Engineer: The target is a PIN domain-containing protein from Gemmatimonadota: MLALAYPLDQYHHVAVNVGRKHRAAGGRFVGTLLVVSELHTLLLHRRGPADARRVVGALLSDPFHEWVDVTVELARSAVSAWLERFADQRFTLCDAVSFEVMRRQQLTTAFAFDDDFVTAGFEVLR

The starting minibinder is: MEEYMFYMLRLDGDSITLRSARRRPPPEGEEGRRRARRRRERPEEPRIFSFRNVDELIEFLEAITGLAARRRAA

Predicted structure:
């Protein structure tokens, strides 16, 4: 309903509000170390070394953020499960590892039922 | 039911995407699975947050980590 009344700058204000509410409810933010690396590279390129260090340092120190280590085993699983299976998609290794972490953190029964959900979500990315 | 916000960093020009995800309990039996797929469930759809540029992404990250308050020391 109210989405029709929002100006453009309210899109990221909506995201900020959602993120704050998620944190206030005790929700967690999850990412992989590869995401941290890509984020640092992006910030370094667009904002410079001081801002990149400051933002990434805060993310790594924040108790509401859970950062998943990327082992060789996890990366190999991600290549097999995502890059090889969806060979016509332009997934980065970072994407594939994130998909594999998401898969592993769900219940086994949910994965068996949610093949269409997971596939549909990733098939949108072409 | 636990909610997580997963970072899926995608660079499409100046677009940056953050994706939320939820862990759903499995529906009971095969009939339950069919009903769950047909039912409209807005809270279970992934939420995708797109930022127009790095500055908007930084504002988001600073807000959820508390960094925004530190810039006013000048």
């Amino acid at each position: 309903m109210l989405a029709l009344a929002y100006p453009l700058d309210q899109y990221h204000h909506v995201a900020v509000n959602v993120g704050r509410k998620h944190r206030a409810a005790g929700g967690r933010f999850v990412g992989t170390l590869l995401v941290v690396s890509e984020l640092h590279t992006l910030l370094l390129h667009r904002r410079g070394p001081a801002d990149a260090r400051r933002v990434v340092g805060a993310l790594l120190s924040d108790p509401f953020h859970e950062w998943v280590d990327v082992t060789v085993e996890l990366a190999r699983s991600a290549v097999s499960a995502w890059l090889e299976r969806f060979a016509d998609q332009r997934f980065t290794l970072c994407d594939a590892v994130s998909f594999e972490v998401m898969r592993r953190q769900q219940l086994t029964t949910a994965f068996a039922f949610d093949d269409d959900f997971v596939t549909a979500g990733f098939e949108v990315l072409r | 039911m636990e909610e997580y916000m997963f970072y899926m960093l995608r660079l499409d020009g100046d677009s940056i995407t953050l994706r939320s995800a939820r862990r759903r309990p499995p529906p009971e039996g095969e009939e339950g699975r069919r009903r769950a797929r047909r039912r409209r469930e807005r809270p279970e759809e992934p939420r995708i947050f797109s930022f127009r540029n790095v500055d908007e992404l930084i504002e988001f990250l600073e807000a959820i980590t508390g960094l925004a308050a530190r810039r006013r020391a000048a």

Analyst: All structures and binding effects here are computed rather than measured, so they may be mistaken.

Engineer: The first step is F6Y/L57F/A63L, in the binder's first strand and second helix. What happens?

Analyst: The starting design has no reliable placement on the target, so the old residues have no known partners. The mutations are predicted to be neutral. These larger side chains leave the placement unresolved and are dropped.

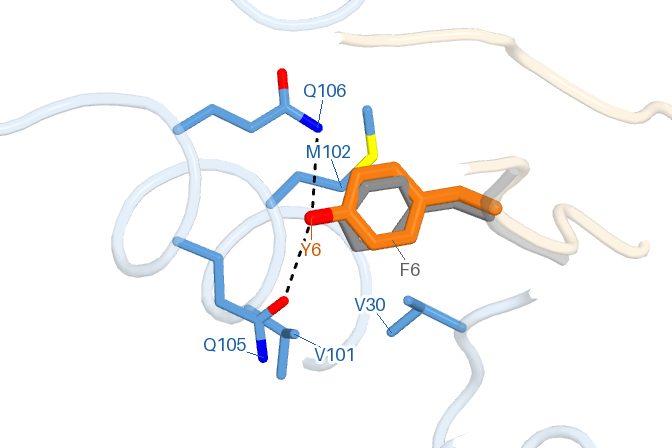
F6Y near target Val30, Met102 and Gln105, with the old side chain gray, the new one orange and target residues blue. The close-ups each come from a single predicted structure, whose polar contacts are dashed; the text goes by what most predictions agree on, which may be fewer bonds.

Engineer: What about F51Y/E56D, in the third strand and second helix?

Analyst: It scores level with the start. Adding a hydroxyl and shortening an acid still gives no dependable pose, so the start stays.

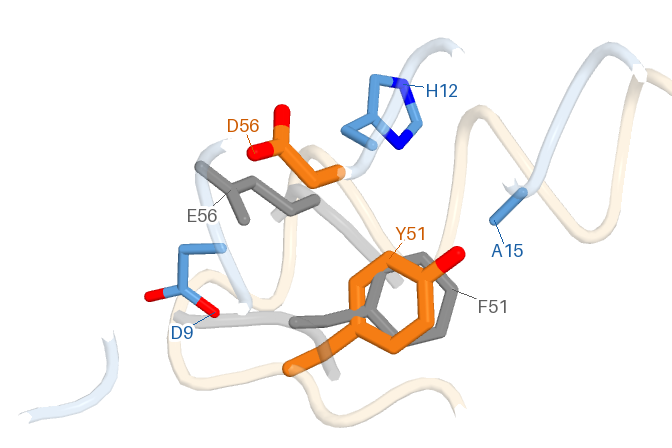
F51Y/E56D near target Asp9, His12 and Ala15.

Engineer: F49D/E59Q puts an acid in the third strand and removes one from the second helix.

Analyst: That is expected to be a weaker binder than the start, and is discarded. Losing an aromatic ring may cost packing, but there are no trustworthy contacts to check.

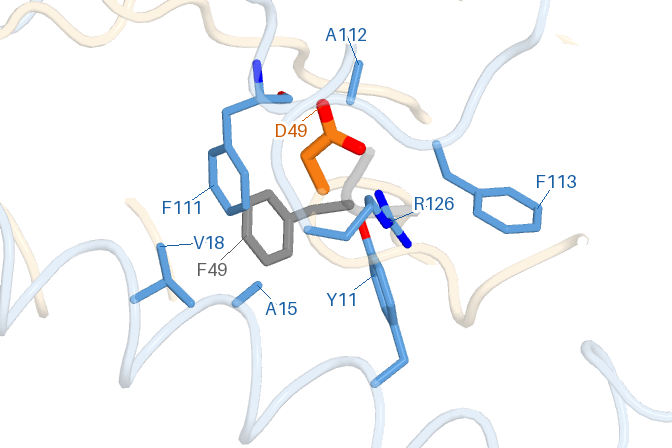
F49D near target Tyr11, Ala15 and Phe111.

Engineer: And E3R/R10K, in the opening loop and first strand?

Analyst: The modelled interaction is about the same as the start's. The binder remains unplaced, and neither mutation is kept.

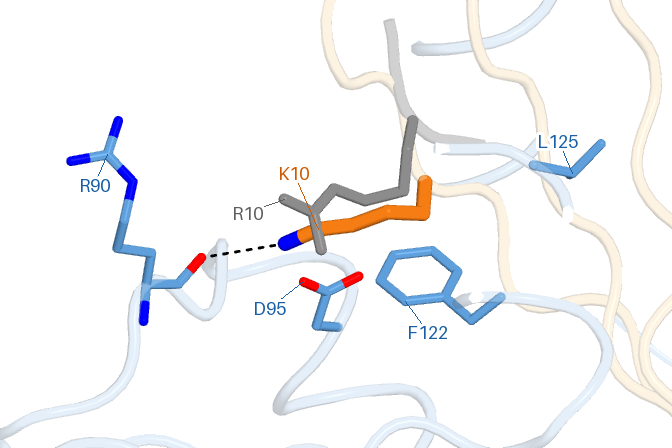
R10K near target Arg90 and Asp95.

Engineer: Y7R/D55N/F60M replaces aromatics in the first strand and second helix, and neutralizes a helix acid.

Analyst: It scores below the start and is set aside. With neither version docked convincingly, the cause is unclear.

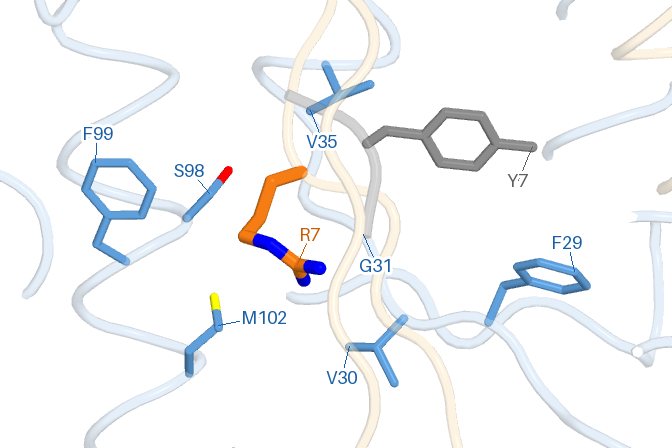
Y7R near target Phe29, Phe99 and Met102.

Engineer: M8N/R19N puts asparagine in each of the first two strands, where the old residues have no established contacts.

Analyst: The modelled interaction gets much stronger, and a credible pose appears. Binder Asn8 packs against and hydrogen-bonds to target Asp95, while binder Asn19 has no consistent partner. A small amide plausibly suits that acidic spot better than methionine, though removing the arginine could also matter. This becomes the best design so far.

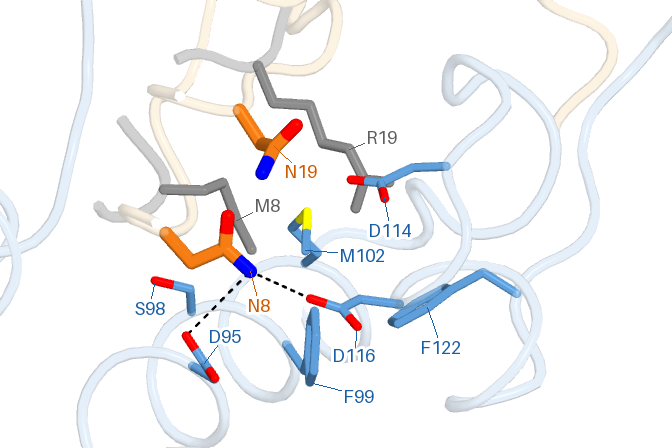
M8N/R19N near target Asp95, Ser98 and Phe99.

Engineer: On that design, binder Arg10 forms a salt bridge with target Asp95, and binder Glu56 rests against target His12. What does R10H/E56A do?

Analyst: It is predicted to be strongly deleterious, and the pose becomes uncertain. Histidine is shorter and mostly uncharged, so it probably cannot replace the salt bridge, while alanine offers His12 little surface. Both are rejected.

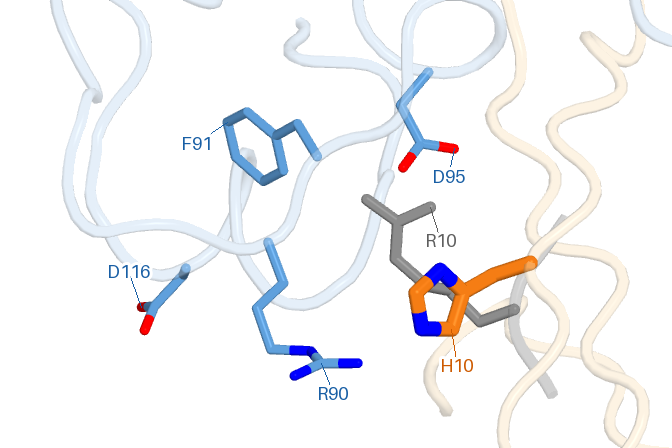
R10H near target Arg90, Phe91 and Asp95.

Engineer: Next is E3D/Y7D/E59I. Binder Glu3 touches target Val30 and pairs with Arg28. Binder Tyr7 lies against target Phe99 and Met102, with a backbone hydrogen bond to Ser98, and binder Glu59 touches target Val16.

Analyst: It scores below the best design so far and is dropped. The pose shifts, and the new residues keep those contacts except the one with Val30. Binder Leu9 gains a backbone bond to target Glu38, but binder Glu2 loses one to target Arg28, and binder Ile64 leaves target His65. An aspartate beside nonpolar Phe99 and Met102 may be part of the cost.

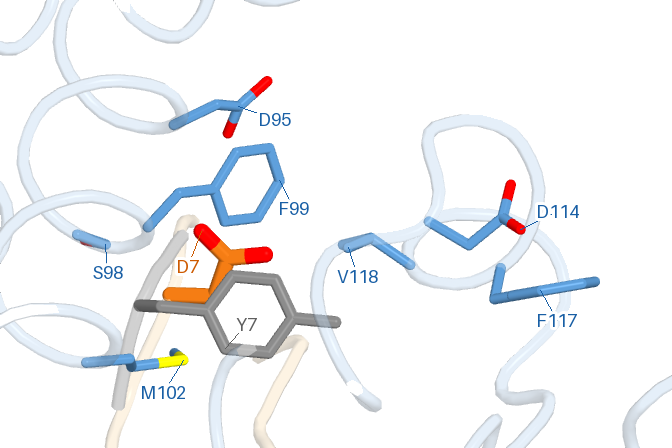
Y7D near target Ser98, Phe99 and Met102.

Engineer: Consider E2F/F6M/E59Q. Binder Glu2 makes backbone bonds to target His22 and Arg28. Binder Phe6 packs against target Phe29 and Trp67 and pairs its backbone with Val30, while binder Glu59 meets target Val16.

Analyst: A far weaker binder is expected, with no reliable pose, so we keep the best design so far. Flexible methionine may fit that aromatic patch less well than a ring, but the three effects cannot be separated.

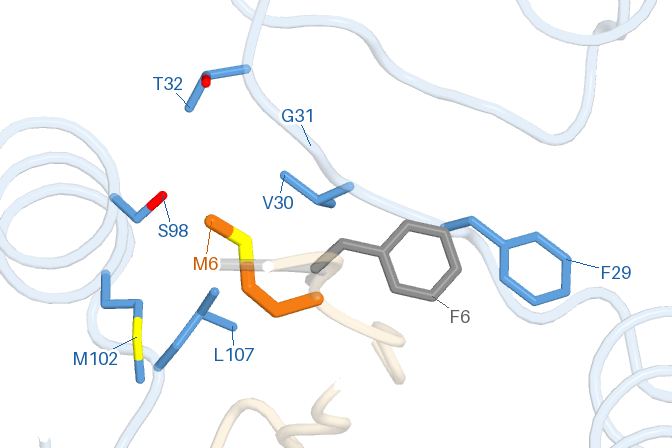
F6M near target Phe29, Val30 and Met102.

Engineer: Y7L/N19R changes the binder tyrosine against target Phe99 and Met102, and restores arginine where binder Asn19 has no regular contact.

Analyst: The modelled interaction gets much weaker, the placement is lost, and the pair is discarded. Leucine may cover that surface poorly, or the long, charged arginine may interfere with docking.

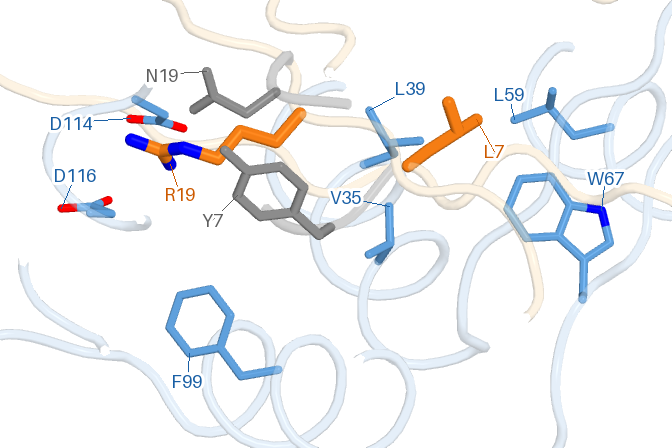
Y7L/N19R overlaid on the earlier pose, near target Leu39, Phe99 and Asp114.

Engineer: What about Y7L/N8M/P43G? It alters the same tyrosine, binder Asn8 on target Asp95, and a binder loop proline with no lasting contact.

Analyst: This scores far below the best design so far, cannot be placed reliably and is not kept. Methionine cannot reproduce the amide's hydrogen bond, and glycine may loosen the loop. Since this step and the previous one share Y7L, neither shows which asparagine matters.

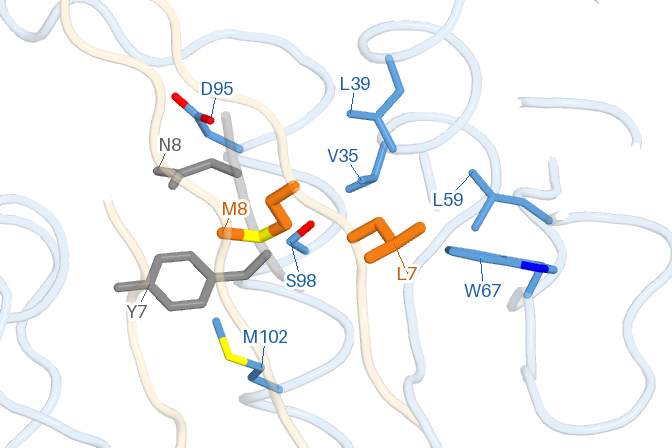
Y7L/N8M overlaid on the earlier pose, near target Leu39, Asp95 and Ser98.

Engineer: In F60T/G66Y, binder Phe60 covers target Ala15, Val16 and Gly19, while the binder's loop residue Gly66 only grazes target Arg23 and Asp62.

Analyst: The pair is predicted to be highly deleterious, leaving no convincing pose, and is dropped. Those small target residues leave room for a ring that threonine probably cannot fill. Tyrosine might also crowd the loop.

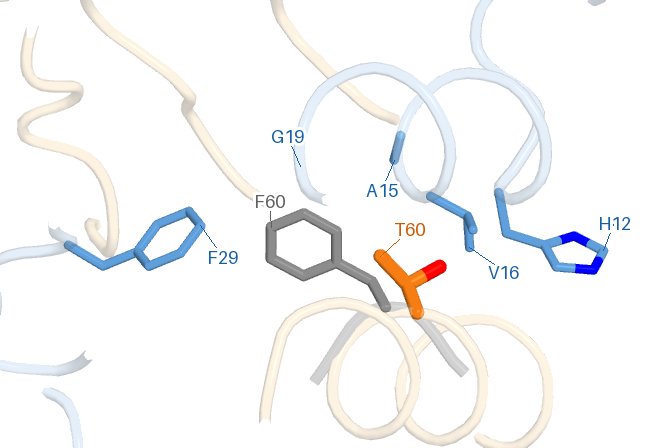
F60T near target Ala15, Val16 and Gly19.

Engineer: N8Y/L9K/R10K changes three strand neighbors. Binder Asn8 and Arg10 hold target Asp95, and binder Leu9 sits against target Glu38 and Leu39.

Analyst: This is expected to be a much weaker binder, and its placement is unresolved. Both partners of Asp95 change at once, and a charge replaces the leucine beside Leu39, so any of them could contribute. None carries forward.

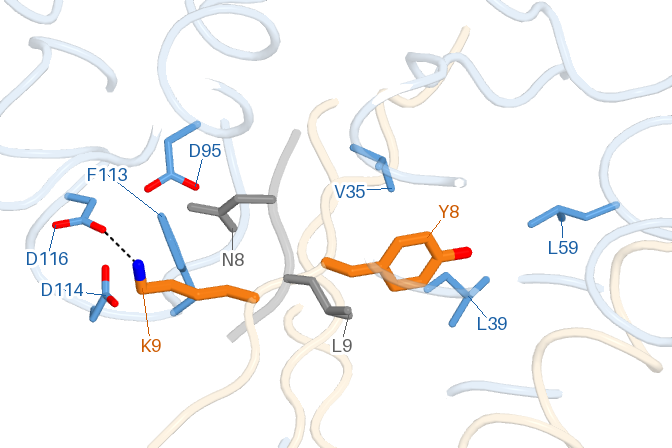
N8Y/L9K near target Val35, Leu39 and Asp95.

Engineer: How does R47K/L57H fare? Binder Arg47, in the third strand, touches target Val18, and binder Leu57, in the second helix, touches target Leu39.

Analyst: The modelled interaction weakens sharply, with no dependable pose, and the pair is rejected. Polar histidine in a leucine-to-leucine contact is a plausible cause, although the lysine is not tested alone.

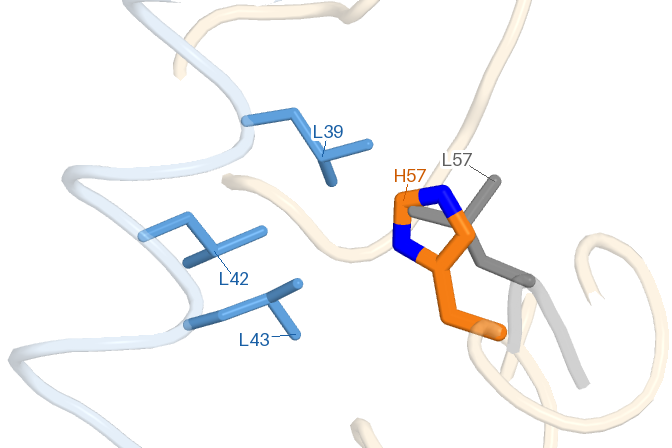
L57H near target Leu39, Leu42 and Leu43.

Engineer: Now E3N/L11I. Binder Glu3 has its salt bridge to target Arg28 and contact with Val30, and binder Leu11 leans on target Leu42.

Analyst: It scores above the best design so far and takes its place. The pose shifts: binder Asn3 gives up the salt bridge and pairs its backbone with target Arg28, as the binder's first two residues lose contacts. Binder Ile11 reaches target Glu38 as well as Leu42, and binder Tyr4 gains target Arg28, Val30 and a hydrogen bond to Gln105. The strand may simply sit better, helped by either mutation.

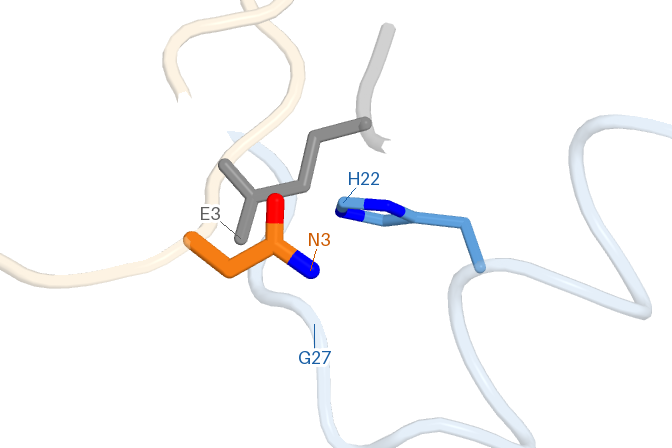
E3N near target His22 and Gly27, with the old binder overlaid on the new pose.

Engineer: From there, what does Y4Q/S20A/A69L do? Binder Tyr4 has the contacts just described, while binder Ser20, in the second strand, and Ala69, in the tail, have no stable partners.

Analyst: It is predicted to be beneficial and is kept. Binder Gln4 retains target Val30 and hydrogen-bonds to Glu66, binder Leu69 reaches target Val55, and binder Ala20 remains unengaged. Binder Phe6 trades target Gly31 and Ser98 for Gln105, while binder Tyr7 and Leu9 gain target Val30 and Val35, respectively. The new polar partner and added nonpolar packing may both help.

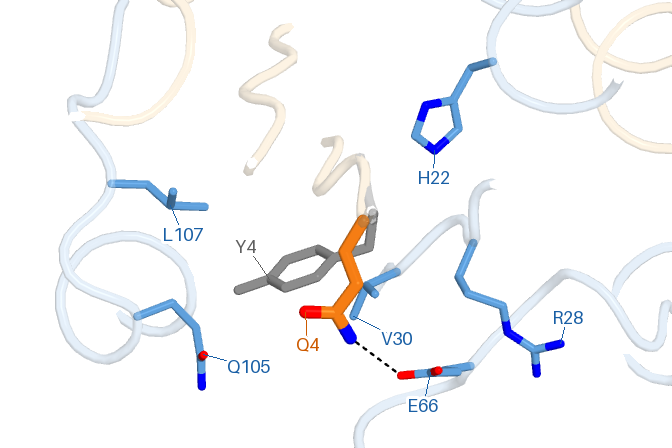
Y4Q near target Arg28, Val30, Glu66 and Gln105.

Engineer: Which design is best overall?

Analyst: The one carrying E3N/Y4Q/M8N/L11I/R19N/S20A/A69L, expected to be a far stronger binder than the start: MENQMFYNLRIDGDSITLNAARRRPPPEGEEGRRRARRRRERPEEPRIFSFRNVDELIEFLEAITGLALRRRAA

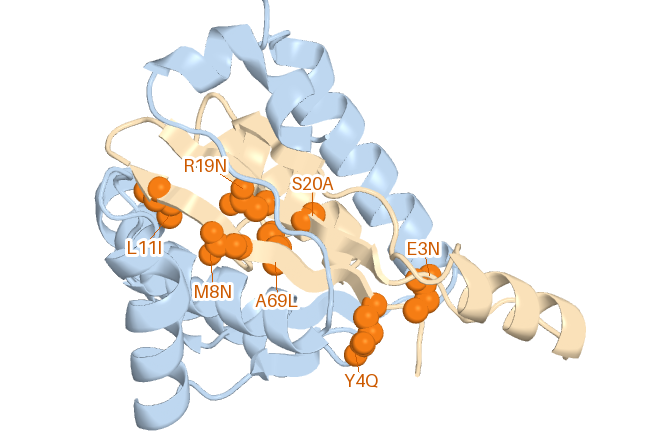
The final complex, with the target pale blue, the binder pale orange and mutated side chains as orange spheres.

Engineer: What does this target want from a binder?

Analyst: The predictions favor a strand that pairs its backbone with target Arg28 and Val30, here through binder Asn3, Met5 and Tyr7. Along it, they favor aromatic Phe6 against target Val101, Met102 and Leu107, and Tyr7 against target Phe29 and His65. Target Asp95 suits a small amide at binder position 8 and arginine at 10, while target Val35, Leu39 and Leu42 suit aliphatic side chains at 9 and 11.

The binder's second helix adds nonpolar cover, with Phe60 on target Ala15 and Val16 and Leu61 on target Leu39. Binder acids at 12, 14 and 55 pair with target Arg90, Arg46 and Arg47, respectively, though no step tests those bridges.

The predictions argue against disturbing the partners of target Asp95, replacing the binder's aromatics at 6, 7 and 60, or making its Leu9 and Leu57 polar. Every mutation comes with others, so these preferences remain inferences.